The surface covered by this antibody Fv was a largely helical patch on an RNA-binding protein from Cytophagales, where nonpolar side chains lay among acidic and basic ones. All structures and binding effects described here were computed, and none was measured.

Target sequence: MLKSFNIEQKFNETNLINSWERVMGLAIAKRTTKIYIKDKKLYVHLSSAPLRHELNMSKNKILVLLAKEFGQPIVNEVILL

Starting Fv: VH: QVQLVQSGAEVKKPGASVKVSCKASGYLFTVSEAHWVRQAPGQRPEWMGWIEIMDGETKYSQKFQDRVNLTRDTSASTVFMELINLRFEDTAIYYCIRDANGDPWGQGTLVTVSS VL: EIVLTQSPLSLPVTLGQPASISCRSSQDLLDEDGNTLLNWFQQRPGQSPRRLIYKASLRDSGVPDRFSGSGSGTDFTLRISRVEAEDIGVYYCMQYYDDPTTFGQGTRLEIK

This is the structural model for those sequences.
Amino acid sequence: MLKSFNIEQKFNETNLINSWERVMGLAIAKRTTKIYIKDKKLYVHLSSAPLRHELNMSKNKILVLLAKEFGQPIVNEVILL
Amino acid sequence: QVQLVQSGAEVKKPGASVKVSCKASGYLFTVSEAHWVRQAPGQRPEWMGWIEIMDGETKYSQKFQDRVNLTRDTSASTVFMELINLRFEDTAIYYCIRDANGDPWGQGTLVTVSS
Amino acid sequence: EIVLTQSPLSLPVTLGQPASISCRSSQDLLDEDGNTLLNWFQQRPGQSPRRLIYKASLRDSGVPDRFSGSGSGTDFTLRISRVEAEDIGVYYCMQYYDDPTTFGQGTRLEIK
């Protein structure tokens, strides 16, 4: 099955993790244990409570950075777990 | 877009010190690491150390640990690399880098040590 | 520390022809999450290095598809399918598996 490279890569968990690393950097990616999109929300599981706290204060900035990376807003909320 | 912009070229005498700045934009600076490498003419890049922006924790290469100091100003989204007691062999281009995986690099700062 | 050995160190090529650069690591670079922590960089004359390939085989954003990375374990390859004039420069492999981060010696790619 041939799928649009850009769209399907954005939903593939492996590609999502790599895009997350590219957008947010290696330090955050190393502390990310699970990431996925469901119902237009980005769910990010973090192994660091201090990091989770910092990112909770920056959710709007994260949304802006993700929209720039994907060329469109693919999620409307970030859920940090 | 993610950018790292470094301060301008420096000419120093042996025994002096240099402090290179690196201003970050386009990413969440406070939850990142900043790495520093240098590249002498015709040589491979050489890692000097890193600083974790959130808490200021540093790690230095054994070669440089007595002469390098990494600091940050979180409010200015800026990191600094200071190298003291400069020698002729410290002549190199000094780069800041976001995180260990090298994306992106600053434009580089040429430090020339000459008498 | 981890030693990276590149070959060749000098690579003259004809425009439009393929080029291949090897990097050998002194140890396996595979992490516990299944990622191989080896990147490839291009340094054009007078410029800072630019990341081309990360995690051994993933092409960075904006990198032409004529560049590809492959390999596993300790042996890695950067391939350029058709060399263009803008590809002149030095190519480095780099590992970030363990501190300190280390680089290969570099491969200077030149047009014949």

The prefixes H: and L: mark the binder's heavy and light chains, and unprefixed residues belong to the target. Numbering runs sequentially along each chain and follows no antibody scheme. Each mutant was made from, and compared with, the best design so far, called the incumbent.

In the starting model, CDR-H1 lay against the target's helices, with H:L28 on M24, S58 and K61, and H:V31 on I28, L51 and E54. H:E52 formed a salt bridge with R31. In CDR-H3, H:D99 hydrogen-bonded to the backbone of L26 and H:N101 to E21, while L:K55 engaged both N18 and E21.

H:D55Y, in CDR-H2, left predicted affinity about the same. The aspartate had made no steady target contact, and the tyrosine only grazed P50, while the salt bridge from H:E52 to R31 disappeared. The ring apparently found too little surface to be useful, and the starting design remained the incumbent.

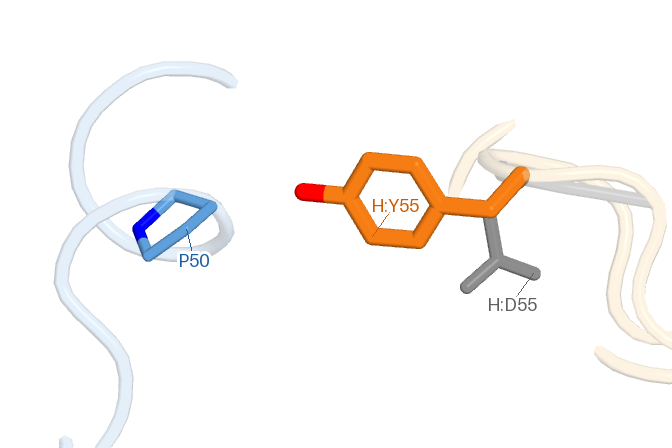
H:D55Y beside P50, with the old side chain in gray, the new one in orange and target residues in blue. In every panel, a dashed line is a polar contact in that particular model; the text goes by what most predictions agree on, which may be fewer bonds.

H:T30I, in CDR-H1, was expected neither to help nor to hurt. Isoleucine packed against E54, which threonine had only brushed, and H:V31 gained contact with L55. However, H:L28 left S58 and L:K55 lost its hydrogen bond to N18. Nonpolar packing beside an acidic residue seemed to bring no net benefit, and the swap was dropped.

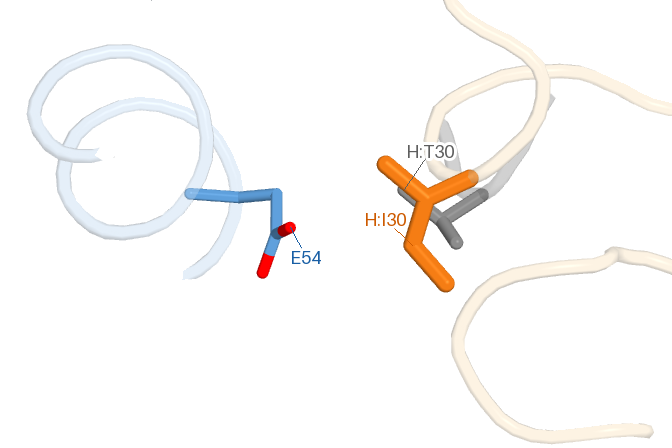
H:T30I shown with target residue E54.

The CDR-H3 mutant H:N101D was about as likely to bind as the incumbent, by the model. Aspartate still packed on L26, but the hydrogen bond to E21 gave way to a close approach of like charges, and the bond between L:K55 and N18 was lost. This tolerance suggested that the shape shared by asparagine and aspartate mattered more than the bond to E21. Asparagine was retained.

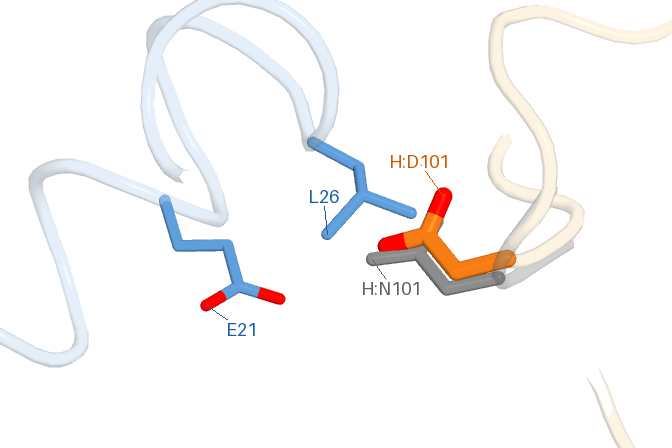
H:N101D shown with E21 and L26.

Predicted affinity hardly moved with H:D99E, also in CDR-H3. Aspartate had packed on G25 and L26 and hydrogen-bonded to the L26 backbone, whereas glutamate kept only the G25 contact. The contacts did not explain why this cost so little, although the negative charge was preserved. The incumbent stood.

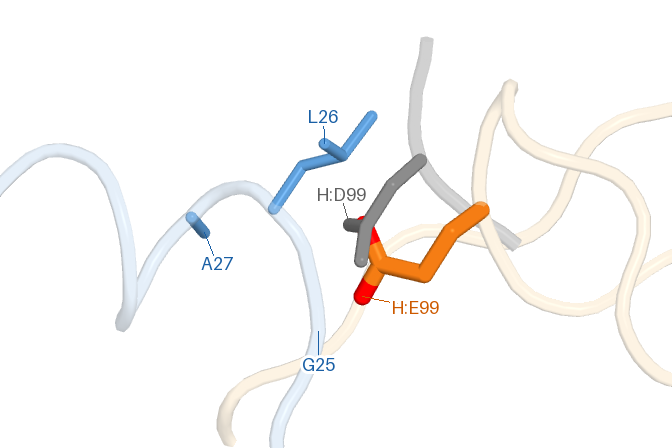
H:D99E shown with G25, L26 and A27.

L:L58N, in CDR-L2, gave a comparable predicted binder. Leucine had rested on N18, and the more polar asparagine made only glancing contact with it. That packing probably contributed little, and the swap was not carried forward.

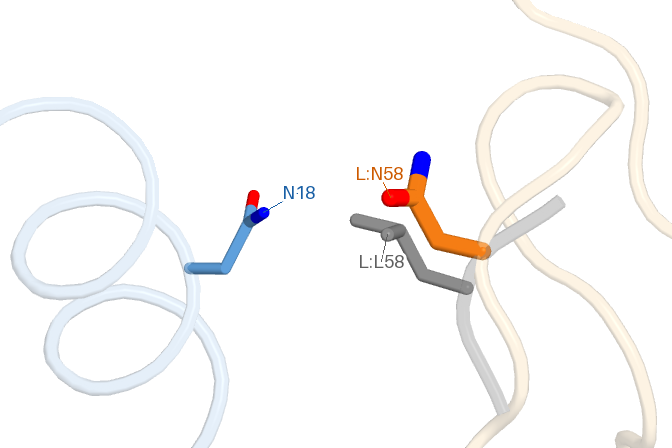
L:L58N shown with N18.

With H:T30R, predicted affinity increased. In place of threonine's faint contact, arginine packed along E54 and formed a salt bridge with it. H:L28 again left S58 and L:K55 again lost its bond to N18, as in the isoleucine mutant. The advantage over isoleucine therefore plausibly came from placing a long, positively charged side chain beside the glutamate. This mutant became the incumbent.

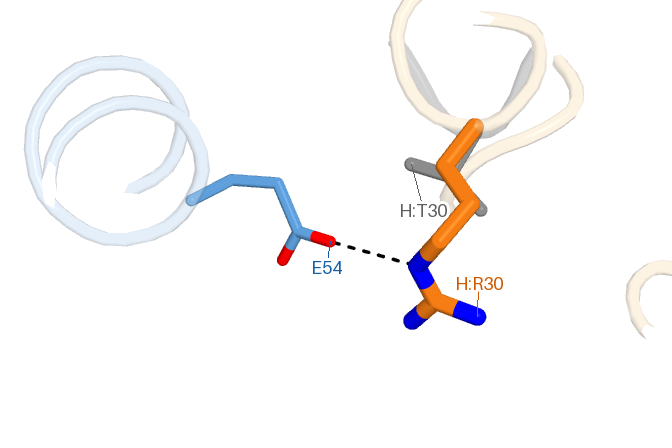
H:T30R shown with E54.

The neighboring swap H:V31A produced a better predicted binder. In the incumbent, valine had packed on I28, L51, E54 and L55, and alanine retained only I28. Elsewhere, H:D99 gained packing on A27 and a hydrogen bond to its backbone. Removing the branched side chain may have let the heavy chain settle more favorably, outweighing the lost packing. The new incumbent carried H:T30R/H:V31A.

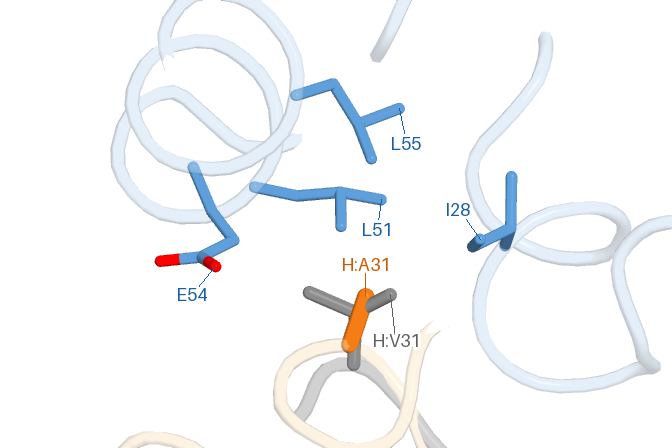
H:V31A shown with I28, L51, E54 and L55.

H:D55Y, tried again on this background, was expected to hurt. Tyrosine now packed on P50, where aspartate had no steady partner, but the salt bridges from H:E33 to K30 and from H:E52 to R31 were lost, along with the bond from H:D99 to the A27 backbone. Accommodating the ring seemed to disturb polar contacts, some of which the starting design had lacked, and this could explain why the same swap had been neutral earlier. It was rejected.

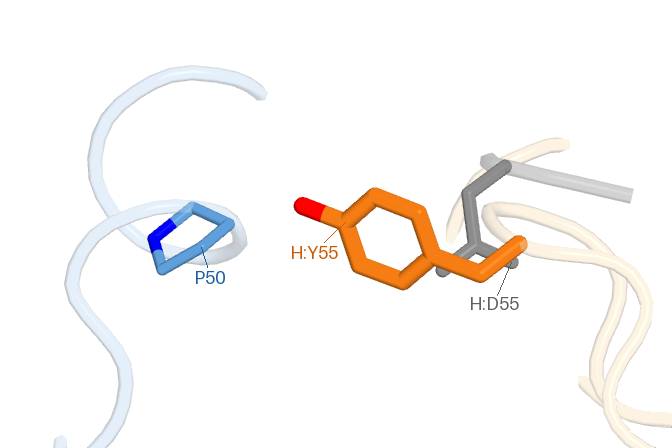
H:D55Y shown with P50.

The framework mutant L:Y54F was more likely to bind, by the model. Tyrosine had made only marginal contact with E21, whereas phenylalanine packed on both E21 and R22, and the backbone of L:R59 gained a hydrogen bond to R22. Without its hydroxyl, the ring could presumably lie closer to the nonpolar stems of these charged side chains. The swap joined H:T30R/H:V31A in the incumbent.

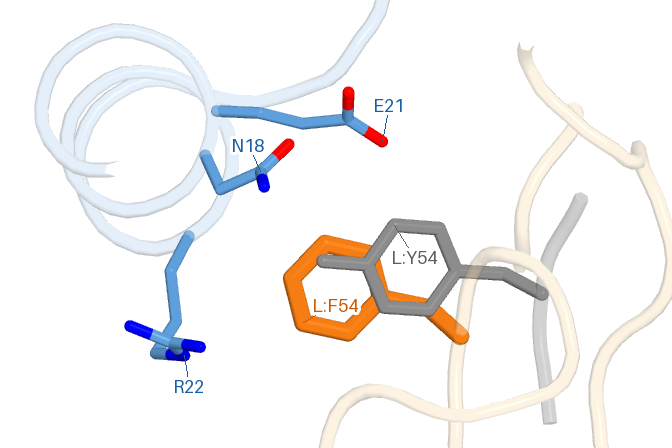
L:Y54F shown with N18, E21 and R22.

Predicted affinity decreased with H:E52D, in CDR-H2. Aspartate kept the salt bridge to R31, and the contact lost was a distant one, between the L:R59 backbone and R22. A shorter acid may have had to shift the Fv to reach R31, but the local contacts did not account for the result. Glutamate stayed.

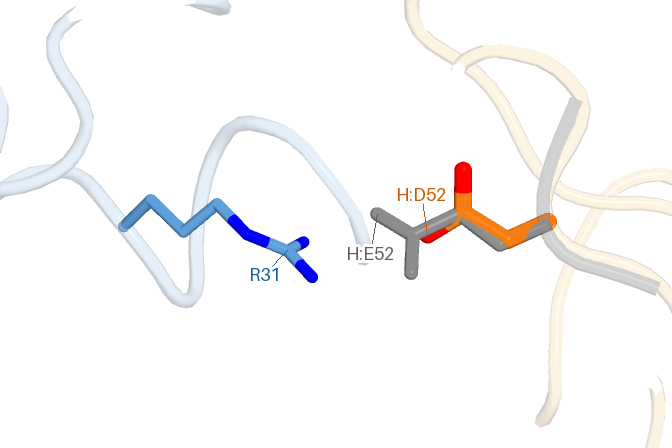
H:E52D shown with R31.

L:D60S, in CDR-L2, made no appreciable difference to predicted binding. Aspartate and serine alike only skimmed R22, so the negative charge seemed to do little at this peripheral position. The incumbent was unchanged.

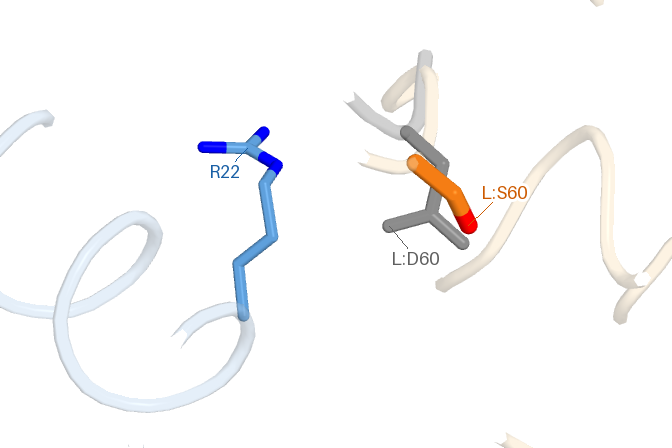
L:D60S shown with R22.

H:N101S gave a poorer predicted binder. Serine still packed on L26 but lost the hydrogen bond to E21, and H:D99 lost both its packing and its backbone bond at A27. Aspartate had earlier given up the E21 bond without penalty, albeit on the starting background, so that loss alone was an unlikely cause. Serine may instead have been too small to support the arrangement of CDR-H3, and it was not adopted.

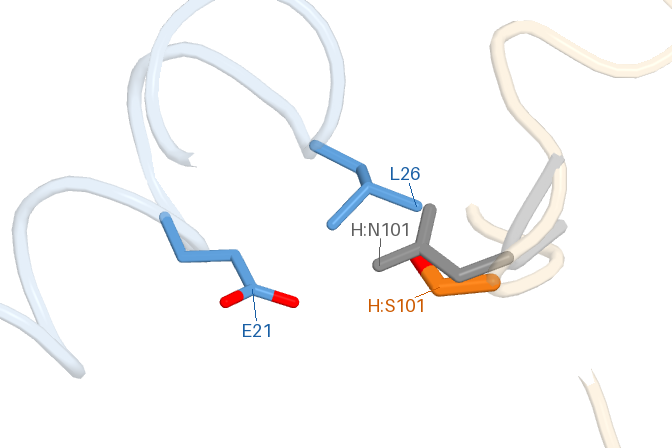
H:N101S shown with E21 and L26.

The mutant L:F54I was less likely to bind, by the model. Isoleucine made no steady target contact where phenylalanine had lain on E21 and R22. L:L58 also came away from N18, and H:D99 lost its hold on A27. Hydrophobicity alone thus seemed insufficient, and the reach and flat face of the ring were probably needed. Phenylalanine was kept.

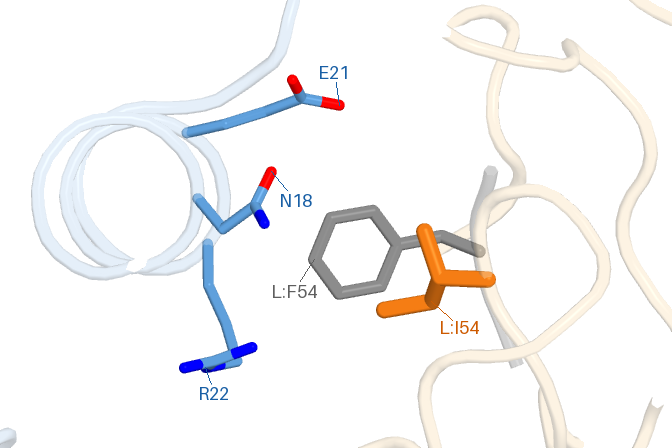
L:F54I shown with N18, E21 and R22.

H:D99R caused a large decrease in predicted affinity. Aspartate had packed on L26 and A27 and hydrogen-bonded to the backbone of both. The arginine mutant could not be placed on the target with confidence, so its contacts were unknown. L26 and A27 begin a helix after the loop residue G25, and such sites typically expose backbone NH groups that suit a carboxylate. A bulky cation would plausibly fit poorly there, whereas glutamate had been tolerated. The swap was discarded.

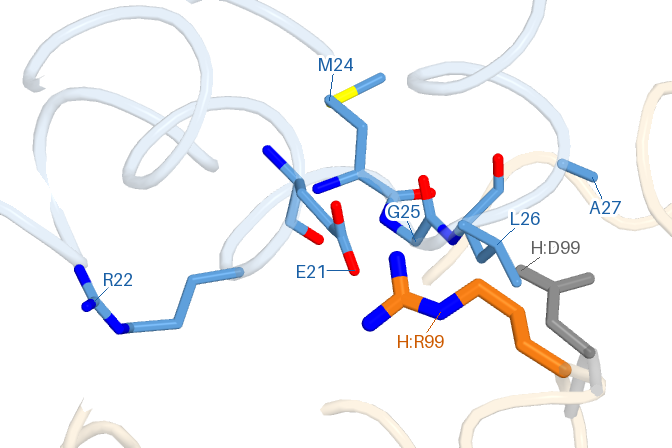
H:D99R laid onto the incumbent's pose, shown with E21, R22, M24, G25, L26 and A27.

H:R30K left predicted binding essentially level. Lysine packed on E54 as arginine had, but formed no salt bridge. Together with the threonine and isoleucine results, this suggested that length and positive charge near E54 counted for more than a particular salt bridge. Arginine remained in place.

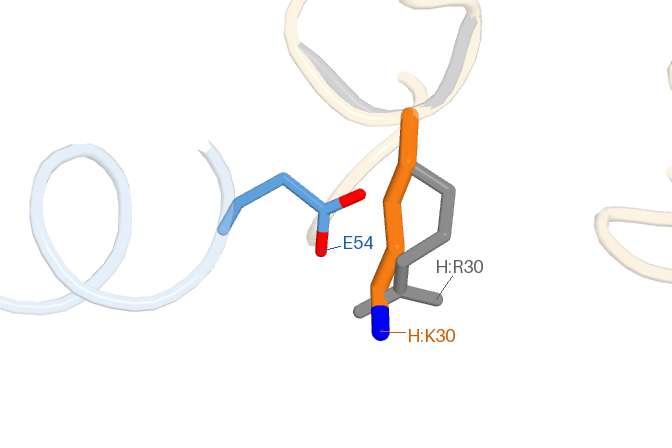
H:R30K shown with E54.

The best design overall carried H:T30R/H:V31A/L:Y54F. It was a far better predicted binder than the starting Fv, although the model was only moderately confident of its interface.

Final Fv: VH: QVQLVQSGAEVKKPGASVKVSCKASGYLFRASEAHWVRQAPGQRPEWMGWIEIMDGETKYSQKFQDRVNLTRDTSASTVFMELINLRFEDTAIYYCIRDANGDPWGQGTLVTVSS VL: EIVLTQSPLSLPVTLGQPASISCRSSQDLLDEDGNTLLNWFQQRPGQSPRRLIFKASLRDSGVPDRFSGSGSGTDFTLRISRVEAEDIGVYYCMQYYDDPTTFGQGTRLEIK

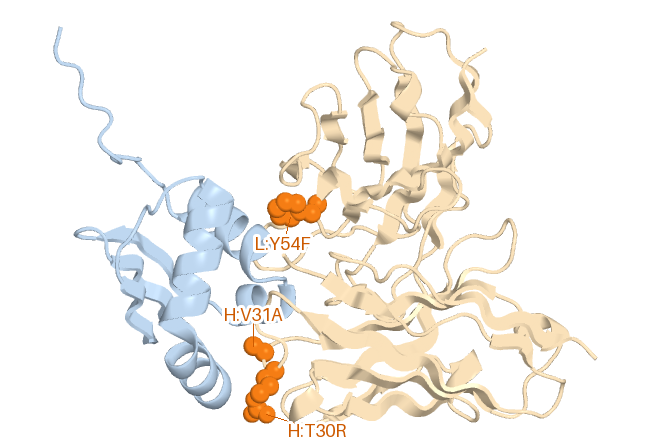
The whole final complex, with the target in pale blue, the binder in pale orange and side chains that differ from the start as orange spheres.

For this target, the predictions favored a long basic side chain at H:30 beside E54, a small one at H:31 against I28, and phenylalanine at L:54 across E21 and R22. They also favored an acid at H:99 by the backbone of L26 and A27, an asparagine-sized residue at H:101 on L26, and glutamate at H:52 opposite R31. The final model further rested on H:L28 and H:M54 packing against the helices, H:E33 pairing with K30 and L:K55 pairing with E21, although these positions were never varied. L:58 and L:60 appeared tolerant of the swaps tried. The predictions argued most strongly against arginine at H:99, and also against shortening H:52 or H:101, replacing the ring at L:54 with isoleucine, and adding tyrosine at H:55, where packing on P50 came at the expense of polar contacts.